Interviewer: What surface does the nanobody cover on this target, a DUF2442 domain-containing protein from Geobacteraceae?

Designer: A patch of beta strands with mostly small side chains, bordered by acidic loops. Every structure and outcome here is a computed prediction, with no assay behind it.

Interviewer: The target sequence is: MYWDVISATVTNHLEFSVTFADGLSGRVKLLPTHLHGVFAPLGDPDMFNRLQVSDGFVSWPGNIDLAPDAMYEAIRRDGEWLLD

The starting nanobody is: QVQLQESGGGLVQAGGSLRLSCAASGQTSGIDYMGWFRQAPGKEREFVALINLGSGRTYYADSVQGRFTISRDNAETTVYLQMNSLKPEDTAVYYCAAIDLELINLDNPFQYWGQGTQVTVSS

Here is the predicted structure of the unmutated complex.
Amino acid sequence: MYWDVISATVTNHLEFSVTFADGLSGRVKLLPTHLHGVFAPLGDPDMFNRLQVSDGFVSWPGNIDLAPDAMYEAIRRDGEWLLD
Amino acid sequence: QVQLQESGGGLVQAGGSLRLSCAASGQTSGIDYMGWFRQAPGKEREFVALINLGSGRTYYADSVQGRFTISRDNAETTVYLQMNSLKPEDTAVYYCAAIDLELINLDNPFQYWGQGTQVTVSS
Repeated sequence: MYWDVISATVTNHLEFSVTFADGLSGRVKLLPTHLHGVFAPLGDPDMFNRLQVSDGFVSWPGNIDLAPDAMYEAIRRDGEWLLD
Repeated sequence: QVQLQESGGGLVQAGGSLRLSCAASGQTSGIDYMGWFRQAPGKEREFVALINLGSGRTYYADSVQGRFTISRDNAETTVYLQMNSLKPEDTAVYYCAAIDLELINLDNPFQYWGQGTQVTVSS
């Protein structure tokens, strides 16, 4: 899909940049309030820096991932995606 | 340095087909993706199709899905766009573009661009 992620790079703790197949790009930031449940381990920078792109979506070890279509729409609309 | 050269554009009647080619030359071993954008007069450049040169995975804009097919020849670092069931709305200059993932950034996700080839679809 054109909203598949093709590249993602950590830019700061809890922040990364992303590029989609159609060239849309933007910033994603996880606010500390998002670090609960399955996302709690991402508070550790060693875990967060293990960000990878798998089959069109971003993921971390432990089956932690973000929906690429929701990410795309937020970046298309707002230029960034802030997760709280 | 990478240079991209498009070919295959022309005039075709609605319902017809064209096949575009884009050959890459120079330091091509670092190219990870190649694809196509188009620009109609007075409009912004829009995404058409992309292929991962390593995996062969393809991506399409909704407006061309099912009518256009992107394919690759990795021996020549060349991609093709087979355009079927052409409509007047497909009339545009078609640009080849390429990504080196090591050079990607928010301002320039596609580092290399061709000069474009005109496709005109008459009704």

Numbering sequentially along each chain, what touches what?

Designer: In the binder's CDR1, Y33 rests on target I6. In CDR2, L50 meets target A21, Y59 lies against target D4 and A21, and R57 forms a salt bridge with that D4. Framework F47 and D62 sit by target Y2, while CDR3 reaches the strands through I104, L106 and P109. Each mutant is compared with its parent, the best binder so far.

Interviewer: How would you classify I104P/L106P?

Designer: As strongly affinity-reducing, in the prediction. In the parent, I104 packs against target S7 and T19, and L106 against target S17, S25 and G26. The mutant has no reliable placement. Prolines restrict the backbone and may bend CDR3 away from the strands.

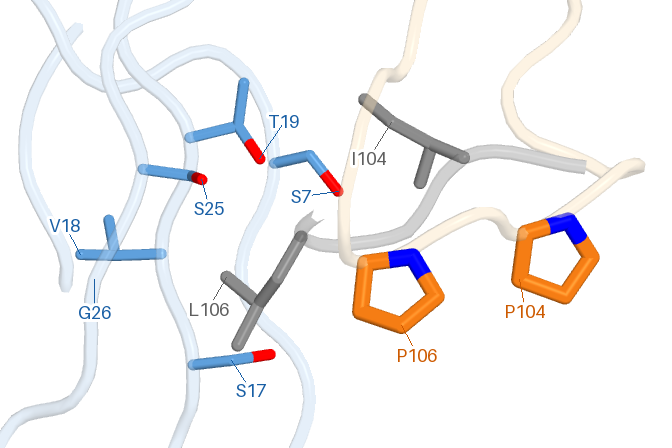
I104P and L106P near target S7, S17, T19, S25 and G26, with old side chains gray, new ones orange and target residues blue. Dashes in these pictures mark polar contacts in a single prediction; a bond that most other predictions lack is treated as absent in the text.

Interviewer: Does L106Q/F110L do anything to binding?

Designer: Yes, it greatly weakens predicted binding, and the docking becomes uncertain. Glutamine puts a flexible amide where leucine covers the target strand. Binder F110 only grazes target A21, D22 and G23, but its ring might support CDR3.

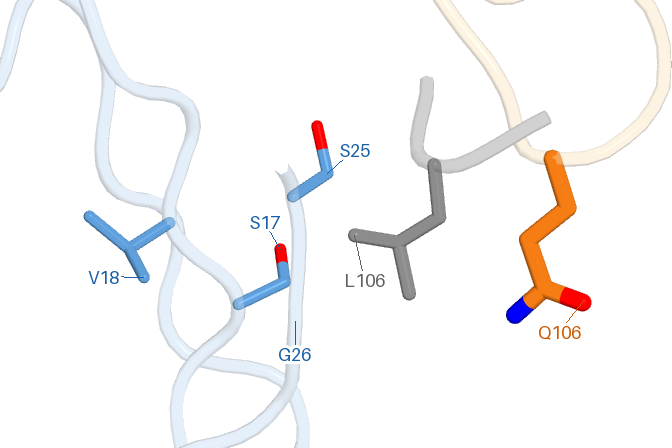
L106Q, laid onto the parent's pose, beside target S17, V18, S25 and G26.

Interviewer: Does Y59F/L101I undermine what the parent does well?

Designer: Yes, badly, by the prediction, with no dependable complex. Binder Y59 loses its hydroxyl beside target D4, while L101, which just brushes target I6 and S7, changes its branching. The contacts don't explain so large a loss from such modest changes.

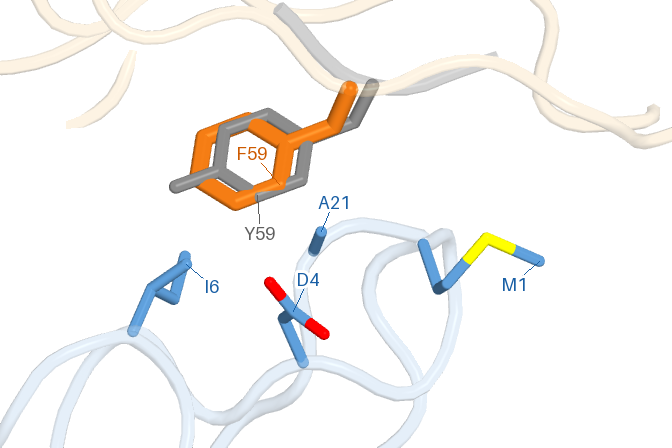
Y59F with target M1, D4, I6 and A21.

Interviewer: Does Y33K/L106Q hold the target more tightly?

Designer: Seemingly not; its modelled grip loosens drastically, and no clear arrangement emerges. Lysine brings a charge where the binder's ring covers greasy target I6, a likely mismatch. But L106Q is here again and could be responsible too.

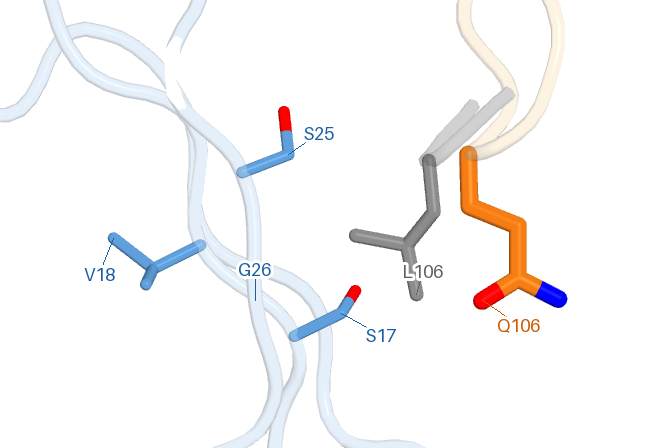
L106Q, overlaid on the parent's pose, near target S17, S25 and G26.

Interviewer: Does Y59H/L106R bind more tightly than the parent?

Designer: No, it is expected to bind far less tightly, and its position is unresolved. Histidine offers target D4 and A21 a smaller ring, and arginine may be too long for leucine's spot by target S25 and G26.

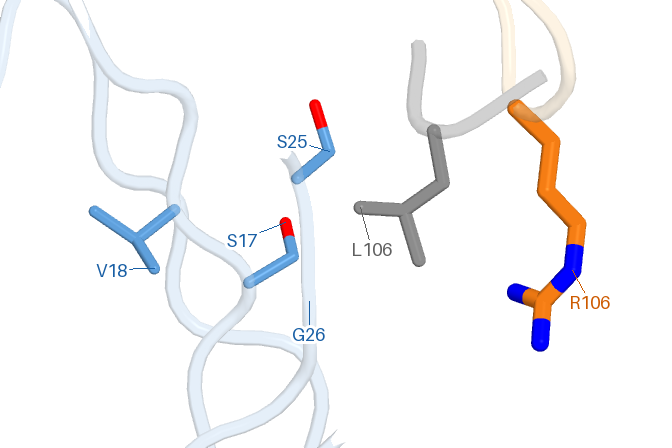
L106R, placed in the parent's pose, with target S17, V18, S25 and G26.

Interviewer: Where would you class Y33F/L106P?

Designer: As sharply affinity-reducing, computationally, without a trustworthy fit. Phenylalanine keeps a ring to offer target I6, so I suspect the proline, which would shorten the binder's reach toward target S25 and G26. The pairing doesn't establish that.

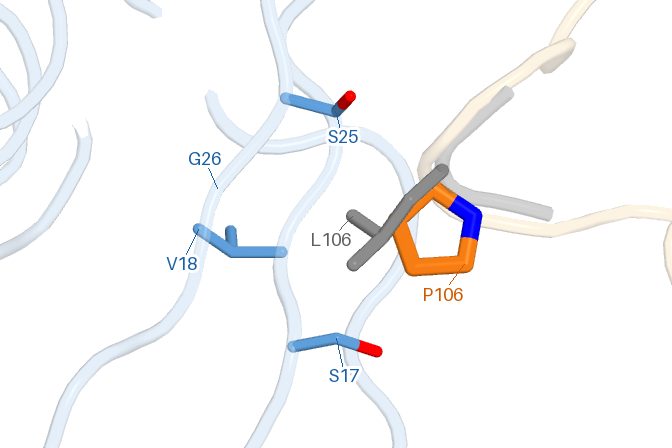
L106P next to target S17, V18, S25 and G26.

Interviewer: Does R57K/L106I affect binding at all?

Designer: Yes, it strengthens predicted binding, and this mutant becomes the parent. K57 preserves the salt bridge to target D4. I106 stays on target S25 and G26 but gives up S17. No new contact at either position explains the gain, and neither substitution can claim it alone.

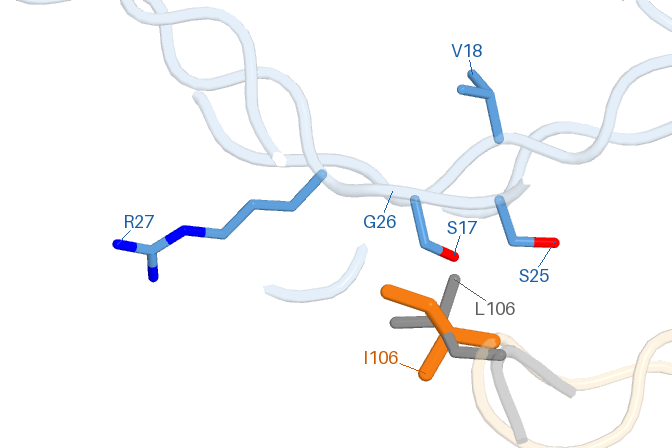
L106I with target S17, V18, S25, G26 and R27.

Interviewer: Does L50F/Y59F undercut that parent?

Designer: Yes, severely, in the model, which cannot settle on a complex. Binder L50 and Y59 both press on target A21. A bulkier ring at 50 may crowd that small alanine, and position 59 again loses its hydroxyl.

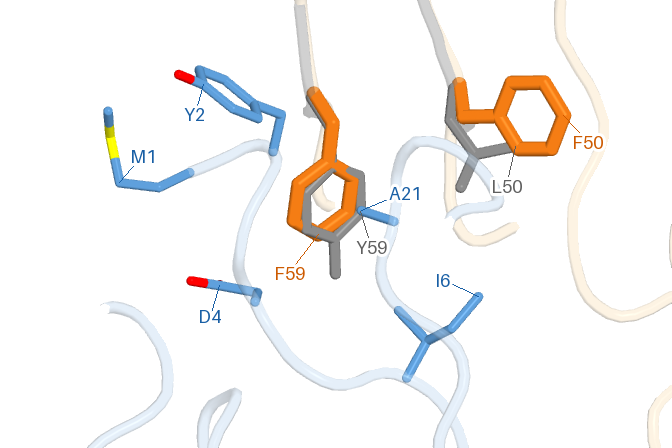
L50F and Y59F, superimposed on the parent's pose, around target D4, I6 and A21.

Interviewer: Is the hold any firmer with I104T/F110I?

Designer: Apparently not; the predicted hold is much looser and the orientation doubtful. In this parent, I104 lies on target S7 and T19, and F110 on target G23. Both replacements are smaller, and isoleucine may cover an exposed glycine less well than a flat ring does.

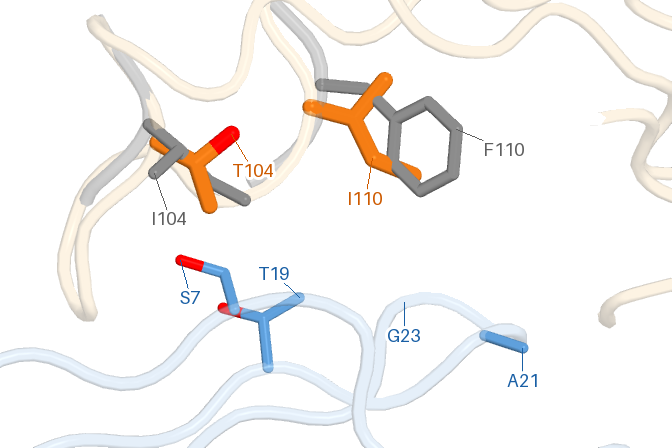
I104T and F110I with target S7, T19, A21 and G23.

Interviewer: Is Y33R/Y59F a tighter binder than the parent?

Designer: No, a far weaker one by calculation, with no convincing placement. Arginine, like lysine earlier, sets a charge against target I6. Y59F, beside target D4 and A21, has now accompanied different partners in large losses, which makes it suspect as well.

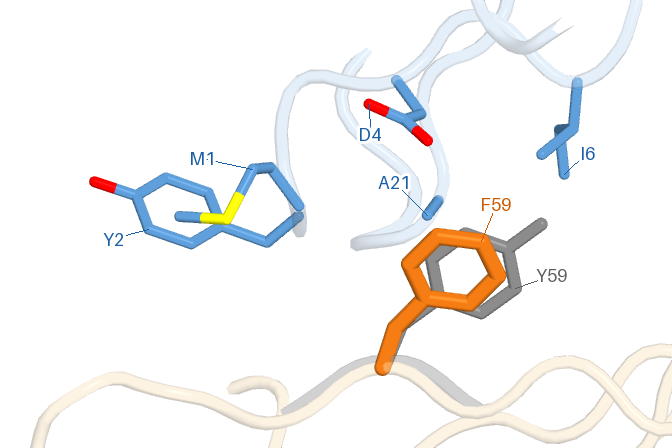
Y59F, laid onto the parent's pose, near target Y2, D4 and A21.

Interviewer: Which category does Y33F/I104L fall into?

Designer: Affinity-reducing, by a wide predicted margin, and the docking is unreliable. The ring facing target I6 loses a hydroxyl, and the side chain on target S7 and T19 changes shape. Isoleucine's branch near the backbone might help brace CDR3, but the contacts give no clear answer.

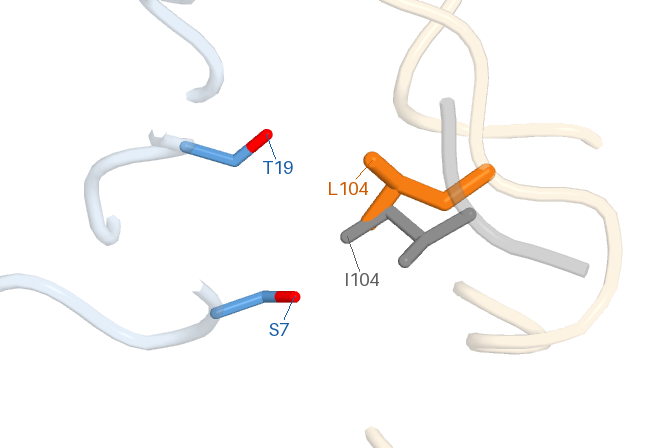
I104L beside target S7 and T19.

Interviewer: Does N52D/I106H make any difference?

Designer: Yes, modelled binding strengthens, so both substitutions carry forward. Where I106 lay on target S25 and G26, H106 packs against target S7, A8, S17 and V18, hydrogen-bonds to target T9 and T19, and makes a backbone hydrogen bond with target S25. A compact ring that can donate and accept hydrogen bonds plausibly suits these hydroxyl-rich strands.

Binder P109 also gains packing on target T19, while I104 loses its packing there and F110 eases off target G23. Position 52 has no steady contact before or after, though an indirect contribution remains possible.

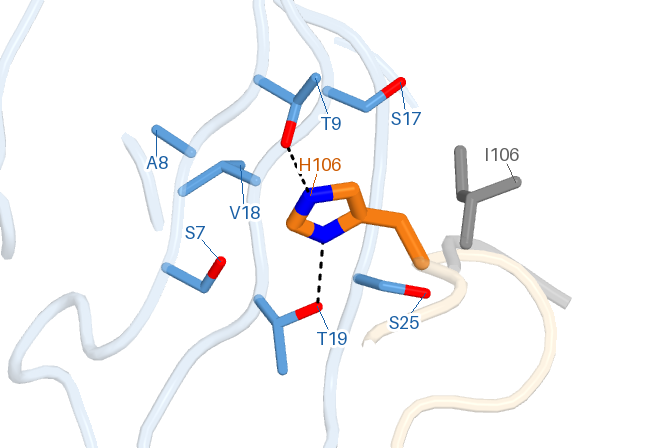
I106H among target S7, A8, T9, S17, V18, T19 and S25.

Interviewer: Does Y33F/L50F compromise the new parent?

Designer: Yes, heavily, according to the prediction, leaving no well-defined complex. The parent meets target I6 with Y33 and target A21 with L50. L50F appears in another large loss, consistent with limited room over that alanine, although it is never tested alone.

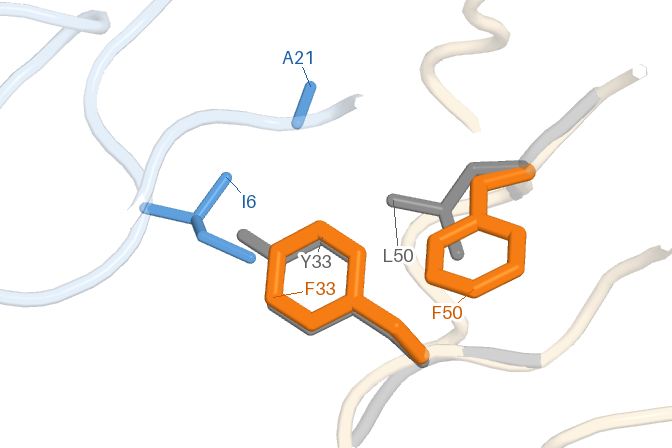
Y33F and L50F, overlaid on the parent's pose, with target I6 and A21.

Interviewer: Does K57R/H106L grip more tightly?

Designer: It seems not; the computed grip slackens greatly and the placement is uncertain. Both positions return to their starting residues. Arginine can pair with target D4, as it does in the starting design, but leucine's side chain cannot hydrogen-bond to target T9 and T19. That points toward position 106 without isolating it.

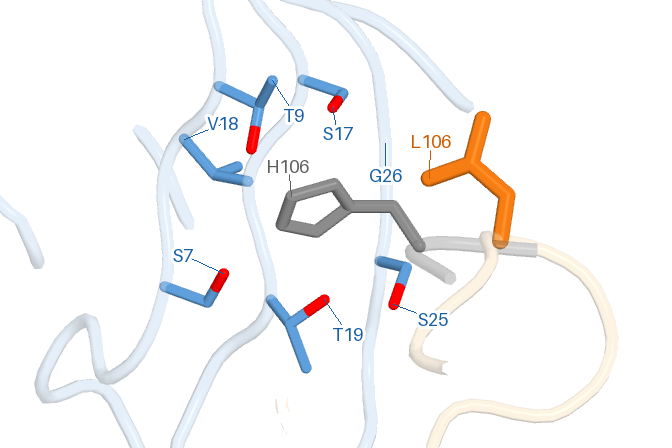
H106L with target S7, T9, S17, V18, T19 and S25.

Interviewer: Does L50R/Y59N bind more tightly than its parent?

Designer: No, much less tightly in the prediction, with no credible fit. Arginine brings bulk and charge to leucine's nonpolar contact with target A21. Asparagine removes the ring that now spans target M1, D4 and A21. Either could spoil the packing around that alanine.

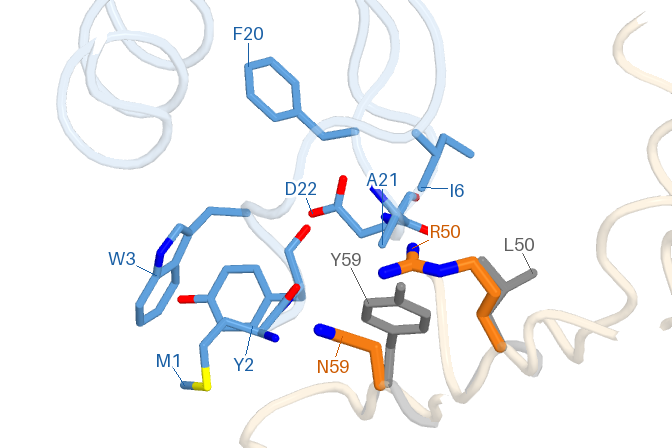
L50R and Y59N, placed in the parent's pose, near target M1, Y2, I6, A21 and D22.

Interviewer: How do you classify I99T/F110V?

Designer: As markedly affinity-reducing in the model, which cannot place it with confidence. Binder I99 only skims target I6, and F110 skims target A21 and G23. Such light contacts don't account for the loss; these hydrophobic residues may instead hold CDR3 in shape.

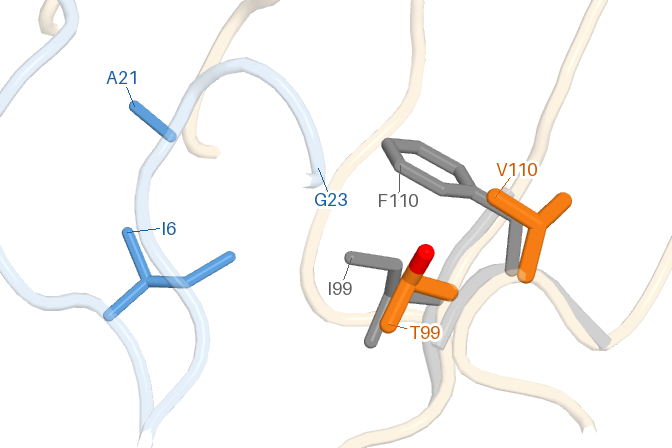
I99T and F110V, superimposed on the parent's pose, with target I6, A21 and G23.

Interviewer: Does Y59W/P109D change binding?

Designer: Yes, it weakens expected binding enormously, and the pose is left in doubt. Tryptophan may not fit tyrosine's space against target M1, D4 and A21. Aspartate replaces the rigid proline on target T19 and adds negative charge facing an already acidic target.

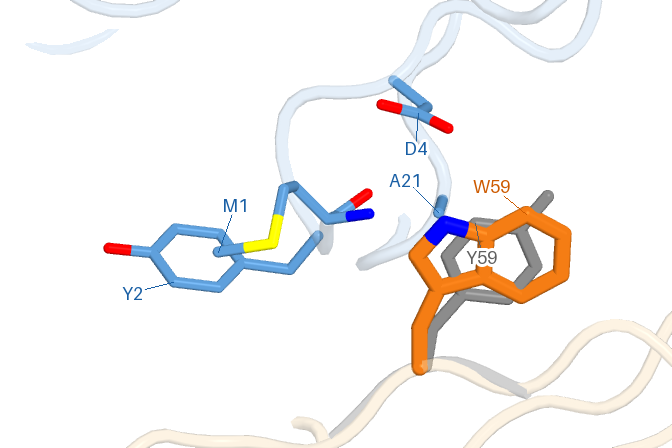
Y59W, laid onto the parent's pose, beside target M1, Y2, D4 and A21.

Interviewer: Does Y33Q/I104V undermine the parent's strengths?

Designer: Yes, the predicted loss is large, with no assured docking. Binder I104 now hardly reaches target S7 and T19, and valine only trims it. Removing the aromatic cover from target I6 looks the likelier cause, though an indirect role for I104 is possible.

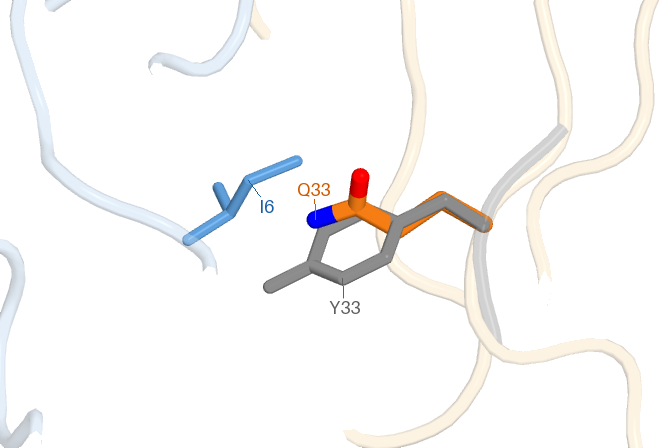
Y33Q, overlaid on the parent's pose, next to target I6.

Interviewer: Does Y33F/N105D hold on more tightly?

Designer: Seemingly yes; predicted binding improves, and it becomes the parent. F33 packs on target I6 just as tyrosine did, and position 105 makes no lasting contact as either residue, so the contacts don't explain the gain. The hydroxyl at 33 is dispensable here, suggesting that the earlier Y33F mutants suffered from their partner substitutions.

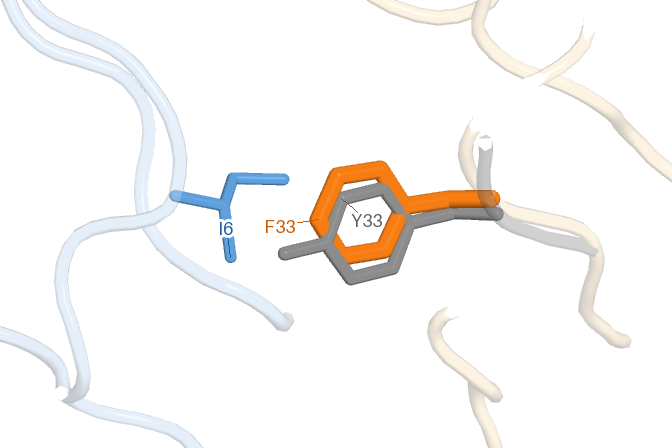
Y33F with target I6.

Interviewer: Which design comes out best overall?

Designer: That one, carrying Y33F/N52D/R57K/N105D/L106H relative to the start. It is predicted to bind far better than the starting nanobody, with a confidently modelled interface. Its sequence is: QVQLQESGGGLVQAGGSLRLSCAASGQTSGIDFMGWFRQAPGKEREFVALIDLGSGKTYYADSVQGRFTISRDNAETTVYLQMNSLKPEDTAVYYCAAIDLELIDHDNPFQYWGQGTQVTVSS

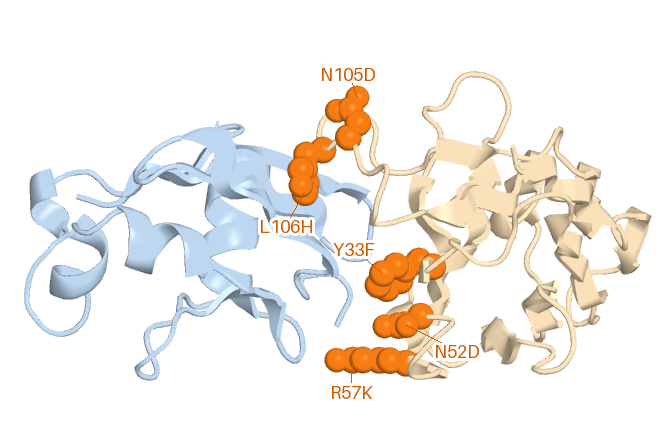
The whole final complex, with the target pale blue, the binder pale orange and side chains that differ from the start as orange spheres.

Interviewer: So what does this target want from a binder?

Designer: The predictions favor histidine at binder 106, packed on the strands and hydrogen-bonded to target T9, T19 and S25, with P109 also resting on that T19. They favor an aromatic ring at 33 over target I6, and a positive charge at 57, lysine in the best design, for target D4. Around target A21 they favor keeping L50 and Y59. Framework F47 packs on target A21 and D22, and D62 hydrogen-bonds to target Y2, though neither is varied. The binder's aspartates at 52 and 105 accompany gains without steady contacts of their own.

The predictions argue against charged or amide side chains at 33, larger ones at 50, replacing Y59, and prolines at 104 or 106. They also discourage altering I104 or shrinking F110, however light their contacts. Because every mutant pairs substitutions, each of these preferences is an inference from combined changes.